# Tuning an antibody against a GntR-type protein

The starting design is an antibody Fv that sits against a largely helical face of an HTH gntR-type domain-containing protein from Micromonosporaceae.

Starting design: VH: QVQLQQSGAELMKPGASVKISCKATGYDFVFSLLEWVKQRPGHGLEWIGEIEDENGETHYNEKFKGKATFTADKSSNTAYMQLSSLTSEDSAVYYCARNTEVDGKRQRYWGQGTSVTVSS VL: DIKMTQSPSSMYASLGERVTITCKASQDISNLLNWFQQKPGKSPKTLIYRTSNLADGVPSRFSGSGSGQDYSLTISSLEYEDMGIYYCLQAEYLPKTFGSGTKLEIK

Target: MAKSKTQSLIDDISTQIASGRLKPGDRLPSTAELREQYGVSITVVRNAVQWLKAKGLVEGLSGVGVFVVEHGEPPSS

Here is the predicted structure of the unmutated complex.
């Protein structure tokens, strides 16, 4: 069974975050770079990034880019 | 082996339409926009546009809007470009291309080209 | 549309020479610049993607560099098989746009 292109992009970026290849504070590749690198449409990129934001894995900084975040849970002792 | 197999050469009359196919074979890729490129004899390369076969999203170079129409059949891994109202300026070699991953590296693969000749 | 000014348009070089071809974009393209080689009667072949990444199967004598608006392709030691036409392609903005090409001939 083939995954959707959106799910495949999500999985690949999620794996890079989980493995530490993309570290907290790292900038994700731009929308244009993701389109070219993965060979997918802008809609696929937007949907994948929106999912990653919704899961708390990345956050957008207006005019700067999209960045990997640490999990947003409150600190524990 | 990844291959983009294009349909054969076409000899066309002015005013006609032609449909060029591009079929991906060799293995199943998840990541692949299909792009179309024009090369006239003695001229460089021109990007015509792209189609996302999963959702049908297209982007056309404005120079080719109304000239080129993209479609795709993802069940057969085949994309099509139709050129309408052919003139001698449409005589060219047309390439399809797509990014694909081979051995963990992403690179662009090109079809072998389809020659379209428009004669009076 | 982004203009890609490629130079030179043609050149002669000797075997073993270092060859450099340049592309200048009309605005910053954020390193989304690819290089292709085309031999007569053949499809284009990818040499370099994203400025400096060597495509699979491309000899290590090819390299790419640049940033912003200015990019170059270098062949460290020219070989006979390197004759052909070289194109750059920017992929930061749609429509994607090619340079006009550089015809490389060996003297």
């Amino acid at each position: 069974m083939a995954k959707s292109k959106t799910q495949s992009l999500i999985d690949d970026i999620s794996t890079q975050i989980a493995s530490g290849r993309l570290k907290p504070g790292d900038r994700l590749p731009s929308t244009a770079e993701l389109r070219e690198q993965y060979g997918v449409s802008i809609t696929v990129v937007r949907n994948a990034v929106q999912w990653l934001k919704a899961k708390g894995l990345v956050e957008g900084l207006s005019g700067v880019g999209v960045f990997v975040v640490e999990h947003g849970e409150p600190p524990s002792s | 082996q990844v291959q983009l197999q294009q349909s054969g050469a076409e000899l066309m009359k002015p005013g006609a339409s032609v449909k060029i196919s591009c079929k991906a074979t060799g293995y199943d890729f998840v990541f692949s926009l299909l792009e179309w490129v024009k090369q006239r004899p003695g001229h460089g390369l021109e990007w015509i546009g792209e189609i996302e076969d999963e959702n049908g999203e297209t982007h056309y170079n404005e120079k080719f809007k109304g000239k080129a129409t993209f479609t795709a059949d993802k069940s057969s891994n085949t994309a099509y470009m139709q050129l309408s109202s052919l003139t001698s300026e449409d005589s060219a070699v047309y390439y399809c291309a797509r990014n694909t991953e081979v051995d963990g590296k992403r690179q662009r693969y090109w079809g072998q080209g389809t020659s379209v000749t428009v004669s009076s | 549309d982004i203009k890609m000014t490629q130079s030179p348009s043609s050149m002669y070089a000797s075997l073993g020479e270092r060859v450099t071809i340049t592309c200048k974009a009309s605005q910053d393209i954020s390193n989304l610049l690819n290089w292709f080689q085309q031999k007569p009667g053949k499809s284009p072949k990818t040499l370099i993607y994203r400025t400096s990444n060597l495509a699979d199967g491309v000899p290590s004598r090819f390299s790419g560099s640049g940033s912003g608006q200015d990019y170059s392709l270098t062949i460290s030691s020219l070989e006979y098989e390197d004759m052909g036409i070289y194109y750059c392609l920017q992929a930061e903005y749609l429509p994607k746009t090619f340079g006009s090409g550089t015809k490389l001939e060996i003297k």

Every structure and outcome here reflects a computed view of the interface, and none is a laboratory measurement. H: and L: mark the binder's heavy and light chains, unprefixed residues belong to the target, and numbering is sequential along each chain.

Acidic CDR-H2 meets K5, R35, S41 and T43, while CDR-H1 lies along the G39–S41 loop. CDR-H3 and the light chain surround E36. Each round starts from the best design so far and is compared with it.

## Round 1

Q: What does H:L33T do in CDR-H1?

A: Predicted affinity is lower. Leucine packs against G39, V40 and S41 and shares a backbone hydrogen bond with G39. The variant cannot be placed reliably, but the smaller, polar threonine probably covers this loop less well.

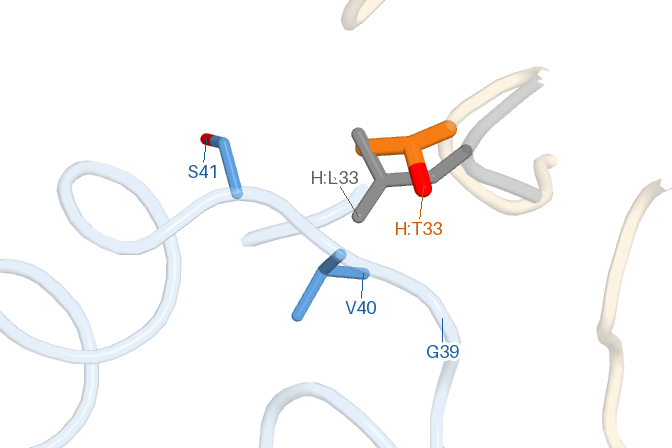
H:L33T beside G39, V40 and S41, with the old side chain gray, the new one orange and target residues blue. These views use one predicted model apiece and draw its polar contacts as dashes; some don't hold up in repeat predictions, and the text doesn't count them.

## Round 2

Q: How do H:E52N and H:E54K fare together in CDR-H2?

A: The variant is predicted to bind more weakly. H:E52 forms a salt bridge with K5, and H:E54 hydrogen-bonds to that lysine's backbone. The new pose is uncertain, though removing two acids and adding a positive charge near K5 is plausibly unfavorable.

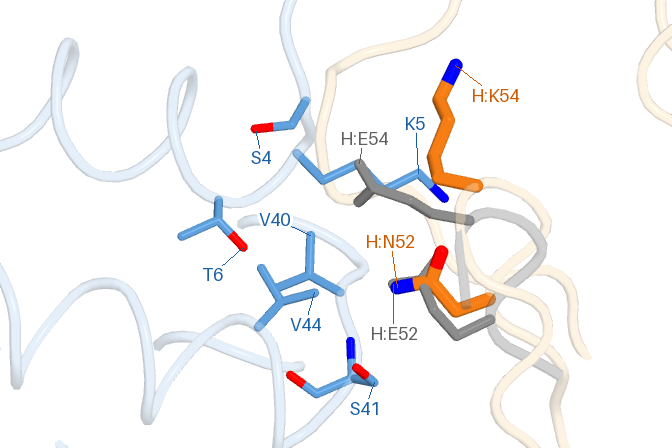
H:E52N and H:E54K laid onto the earlier pose, near S4, K5 and S41.

## Round 3

Q: What follows from H:V30P in CDR-H1?

A: Predicted affinity is about the same, and valine stays. Valine rests against K5, whereas proline only grazes K5 and S8. Some polar contacts with E36 and Q37 disappear elsewhere, without evident cost.

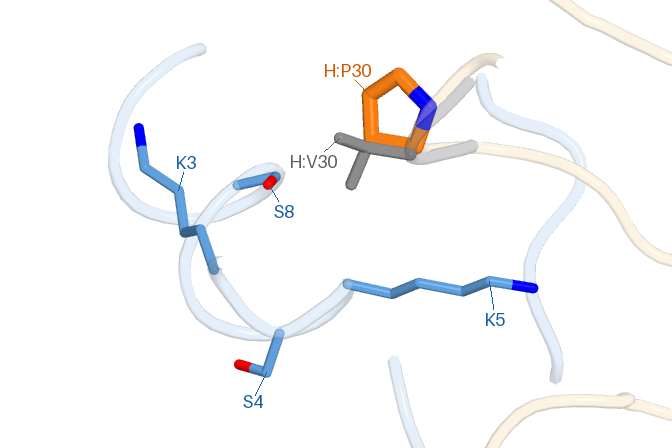
H:V30P near K5 and S8.

## Round 4

Q: How does H:E101Y in CDR-H3 compare?

A: It is predicted to bind much more tightly and is kept. Glutamate has no steady partner, while tyrosine packs against Q37 and Y38 and hydrogen-bonds to Q37. The ring's added surface apparently outweighs losing the H:R108 salt bridge to E36 and the H:R106 bond to Q37's backbone.

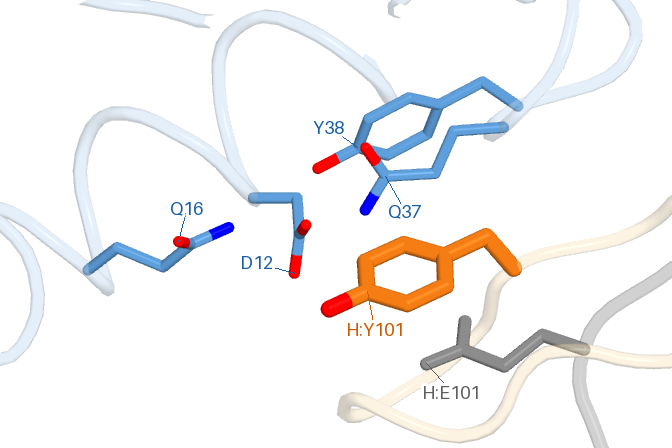
H:E101Y near Q37 and Y38, with the old binder laid onto the new pose.

## Round 5

Q: What about H:E54Y in CDR-H2?

A: This swap is expected to reduce affinity sharply. Glutamate touches S4 and K5 and hydrogen-bonds to the K5 backbone, but tyrosine retains only the S4 contact. A carboxylate probably suits the exposed backbone at the start of this helix better.

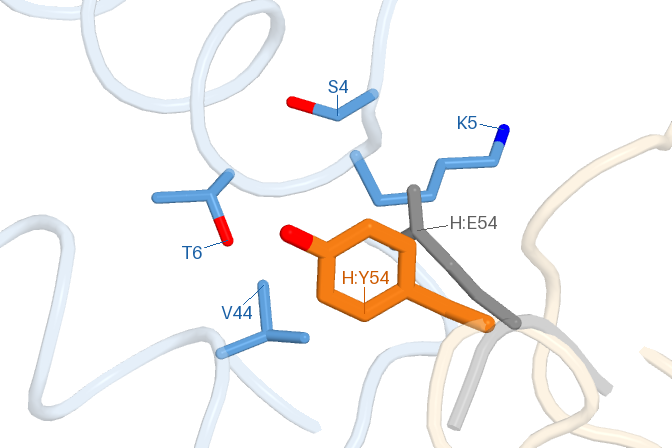
H:E54Y beside S4 and K5.

## Round 6

Q: What happens with H:E52D in CDR-H2 plus H:N99L in CDR-H3?

A: Predicted affinity is higher, and both swaps carry forward. In the best design so far, H:E52 engages only S41; aspartate hydrogen-bonds to S41 and restores the K5 salt bridge. Leucine trades asparagine's hydrogen bonds with E36 for packing against E36 and G39. Meanwhile H:F31 settles onto S8, L9 and Y38, and H:Y101 loses its Q37 hydrogen bond. This round alone cannot divide the credit.

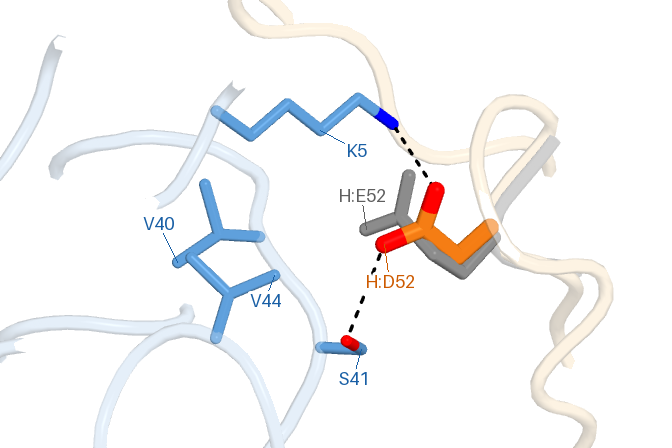
H:E52D beside K5 and S41.

## Round 7

Q: How does the design respond to H:E50Y in CDR-H2 with L:L94F in CDR-L3?

A: It is predicted to bind far more weakly. Both original residues hold R35, glutamate through a salt bridge and leucine through packing. Two rings remove the charge pairing and may crowd the arginine, although no reliable pose confirms this.

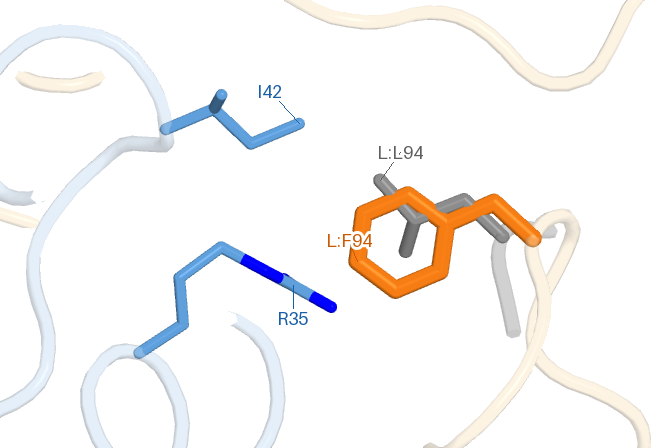
L:L94F laid onto the earlier pose, near R35 and I42.

## Round 8

Q: What does H:L99F do in CDR-H3?

A: Predicted affinity is much lower. Phenylalanine keeps leucine's contacts with E36 and G39 and adds Q37, so the contacts do not explain the drop. The ring may be too bulky here.

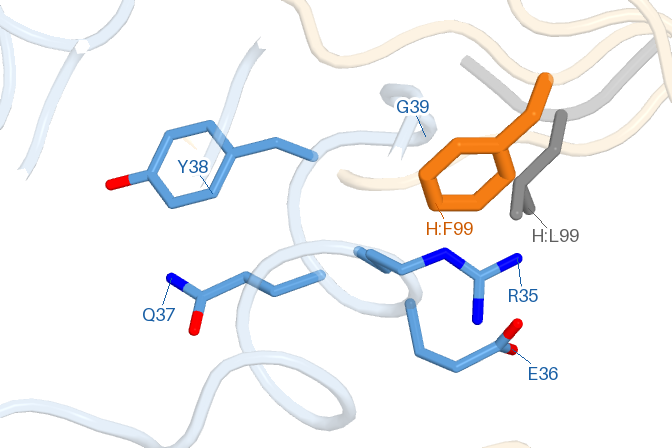
H:L99F beside E36, Q37 and G39.

## Round 9

Q: What comes of combining H:V30I and H:L34V in CDR-H1?

A: The pair is expected to enhance affinity and is kept. H:I30 only brushes the target near K5 and S8, much as valine does, and neither H:L34 nor H:V34 makes steady contact. With no explanation in the contacts, a subtle adjustment of the loop is one possibility.

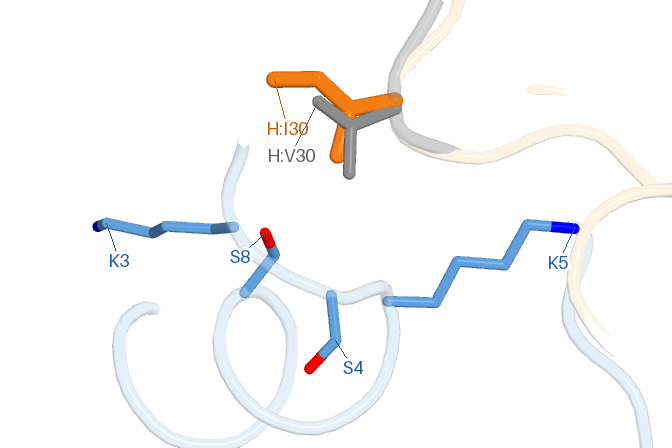
H:V30I near K3, S4, K5 and S8.

## Round 10

Q: How does L:E92N in CDR-L3 fare?

A: Predicted affinity is essentially unchanged, so glutamate stays. Either side chain merely skims A32, suggesting that charge matters little at this edge.

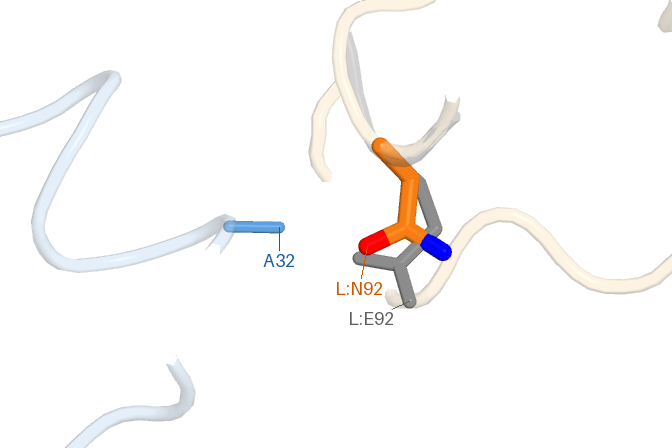
L:E92N near A32.

## Round 11

Q: What if CDR-H3 takes both H:L99K and H:Y101D?

A: The design is predicted to bind more weakly. Lysine gains a salt bridge with E36, but aspartate gives up tyrosine's packing against Q37 and Y38, and H:F31 leaves K5, S8 and L9. The lost packing seems to outweigh the new charge pair.

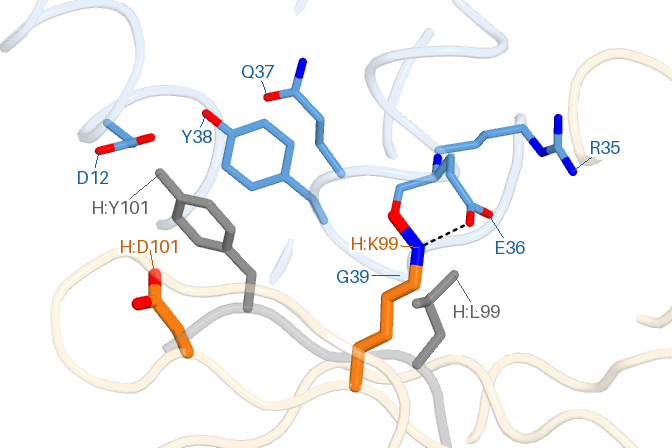
H:L99K and H:Y101D near E36, Q37, Y38 and G39.

## Round 12

Q: What is the effect of H:T100L in CDR-H3?

A: A large fall in affinity is predicted. Threonine lightly touches Q37, Y38 and G39, while leucine finds no steady partner. H:F31 also loses S8, L9 and Y38, so the larger side chain may disturb the neighboring loop.

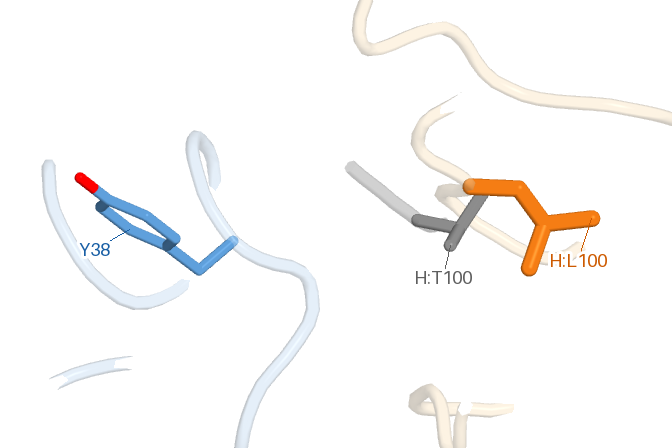
H:T100L near Y38.

## Round 13

Q: How do H:F31Y in CDR-H1 and H:E57D in CDR-H2 perform?

A: Together they are expected to reduce affinity. Tyrosine adds hydrogen bonds to D12 and the backbone of S8 and L9, but loses K5. The shorter aspartate keeps a hydrogen bond to T43 while losing S41 and its other T43 contacts. Either swap could be responsible.

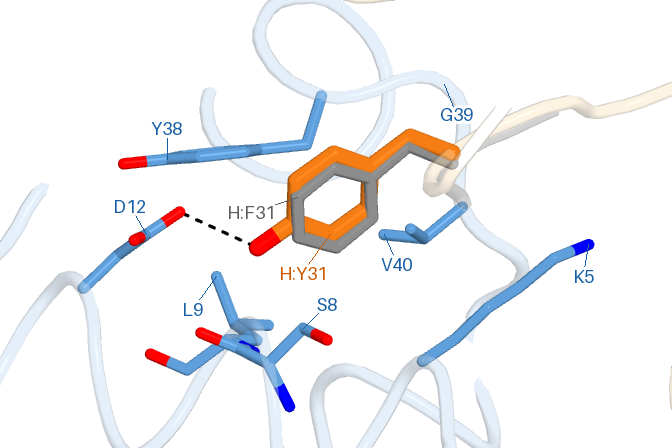
H:F31Y among K5, S8, L9, D12 and Y38.

## Round 14

Q: What results from H:D52P in CDR-H2 with H:R108V in CDR-H3?

A: Predicted affinity is far lower. The original residues form salt bridges with K5 and E36 respectively, which neither replacement can make. Proline might also distort its loop, but the variant has no dependable pose to inspect.

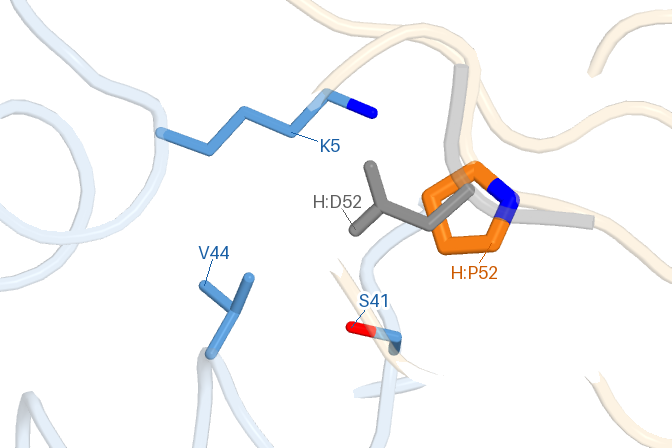
H:D52P laid onto the earlier pose, near K5, S41 and V44.

## Round 15

Q: What does H:D52E do by itself in CDR-H2?

A: This reversal is predicted to bind more weakly. Both acids pair with K5, but glutamate hydrogen-bonds to the backbone of S41 instead of its side chain. The shorter reach appears to fit better, supporting a contribution from aspartate in round 6.

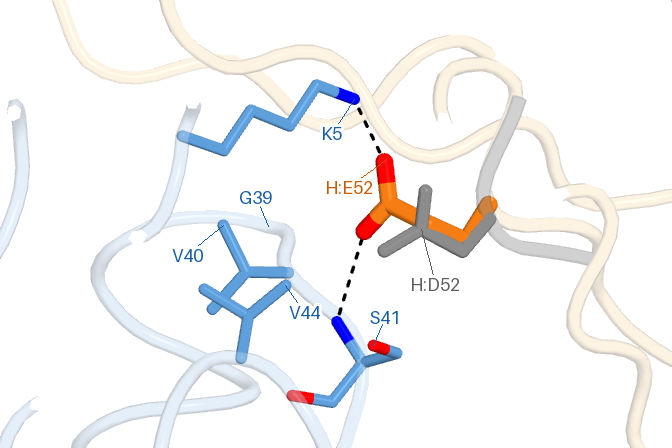
H:D52E beside K5 and S41.

## Round 16

Q: Where do H:L99V in CDR-H3 and L:E92D in CDR-L3 lead?

A: They are expected to reduce affinity greatly. Valine keeps G39 but no longer reaches E36, and H:F31 loses L9, Y38 and V40. L:D92 only grazes A32 and R35. Given round 10, valine is the likelier cause, though it is not tested alone.

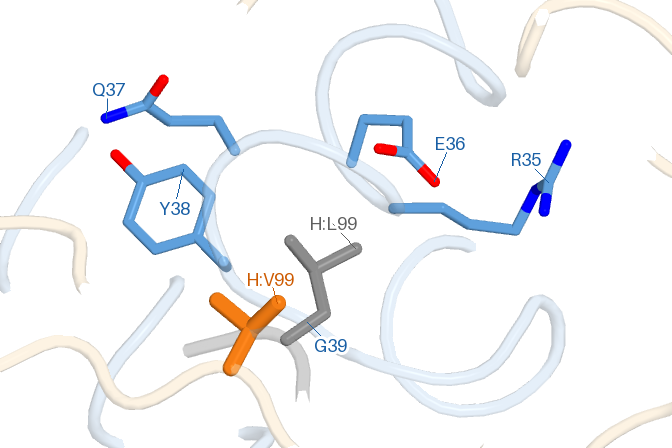
H:L99V near E36 and G39.

## What this target wants

The best design overall comes from round 9 and carries H:V30I, H:L34V, H:E52D, H:N99L and H:E101Y. Its interface is modelled confidently, and it is predicted to bind much more tightly than the start.

Final design: VH: QVQLQQSGAELMKPGASVKISCKATGYDFIFSLVEWVKQRPGHGLEWIGEIDDENGETHYNEKFKGKATFTADKSSNTAYMQLSSLTSEDSAVYYCARLTYVDGKRQRYWGQGTSVTVSS VL: DIKMTQSPSSMYASLGERVTITCKASQDISNLLNWFQQKPGKSPKTLIYRTSNLADGVPSRFSGSGSGQDYSLTISSLEYEDMGIYYCLQAEYLPKTFGSGTKLEIK

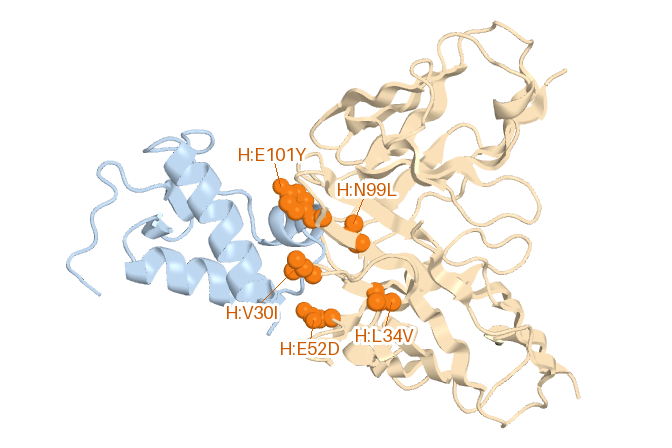
The final complex, with the target pale blue, the binder pale orange and side chains that differ from the start as orange spheres.

The predictions favor closely fitted packing along E36–S41: an aromatic ring at H:101 against Q37 and Y38, leucines at H:33 and H:99, and H:F31 reaching from Y38 across to S8 and L9. They also favor H:I30 and H:V34 as a pair.

Around this core, they favor complementary polar groups. A short acid at H:52 joins H:D53 at K5, H:E54 meets the K5 backbone, H:E50 pairs with R35, and H:E57 spans S41 and T43. The basic H:R106, H:R108 and L:K96 face E36.

The predictions argue against threonine at H:33, rings at H:54 or H:99, leucine at H:100, and combinations that strip away the salt bridges. Extra hydrogen bonds or charge pairs need not raise predicted affinity when existing packing is lost alongside them.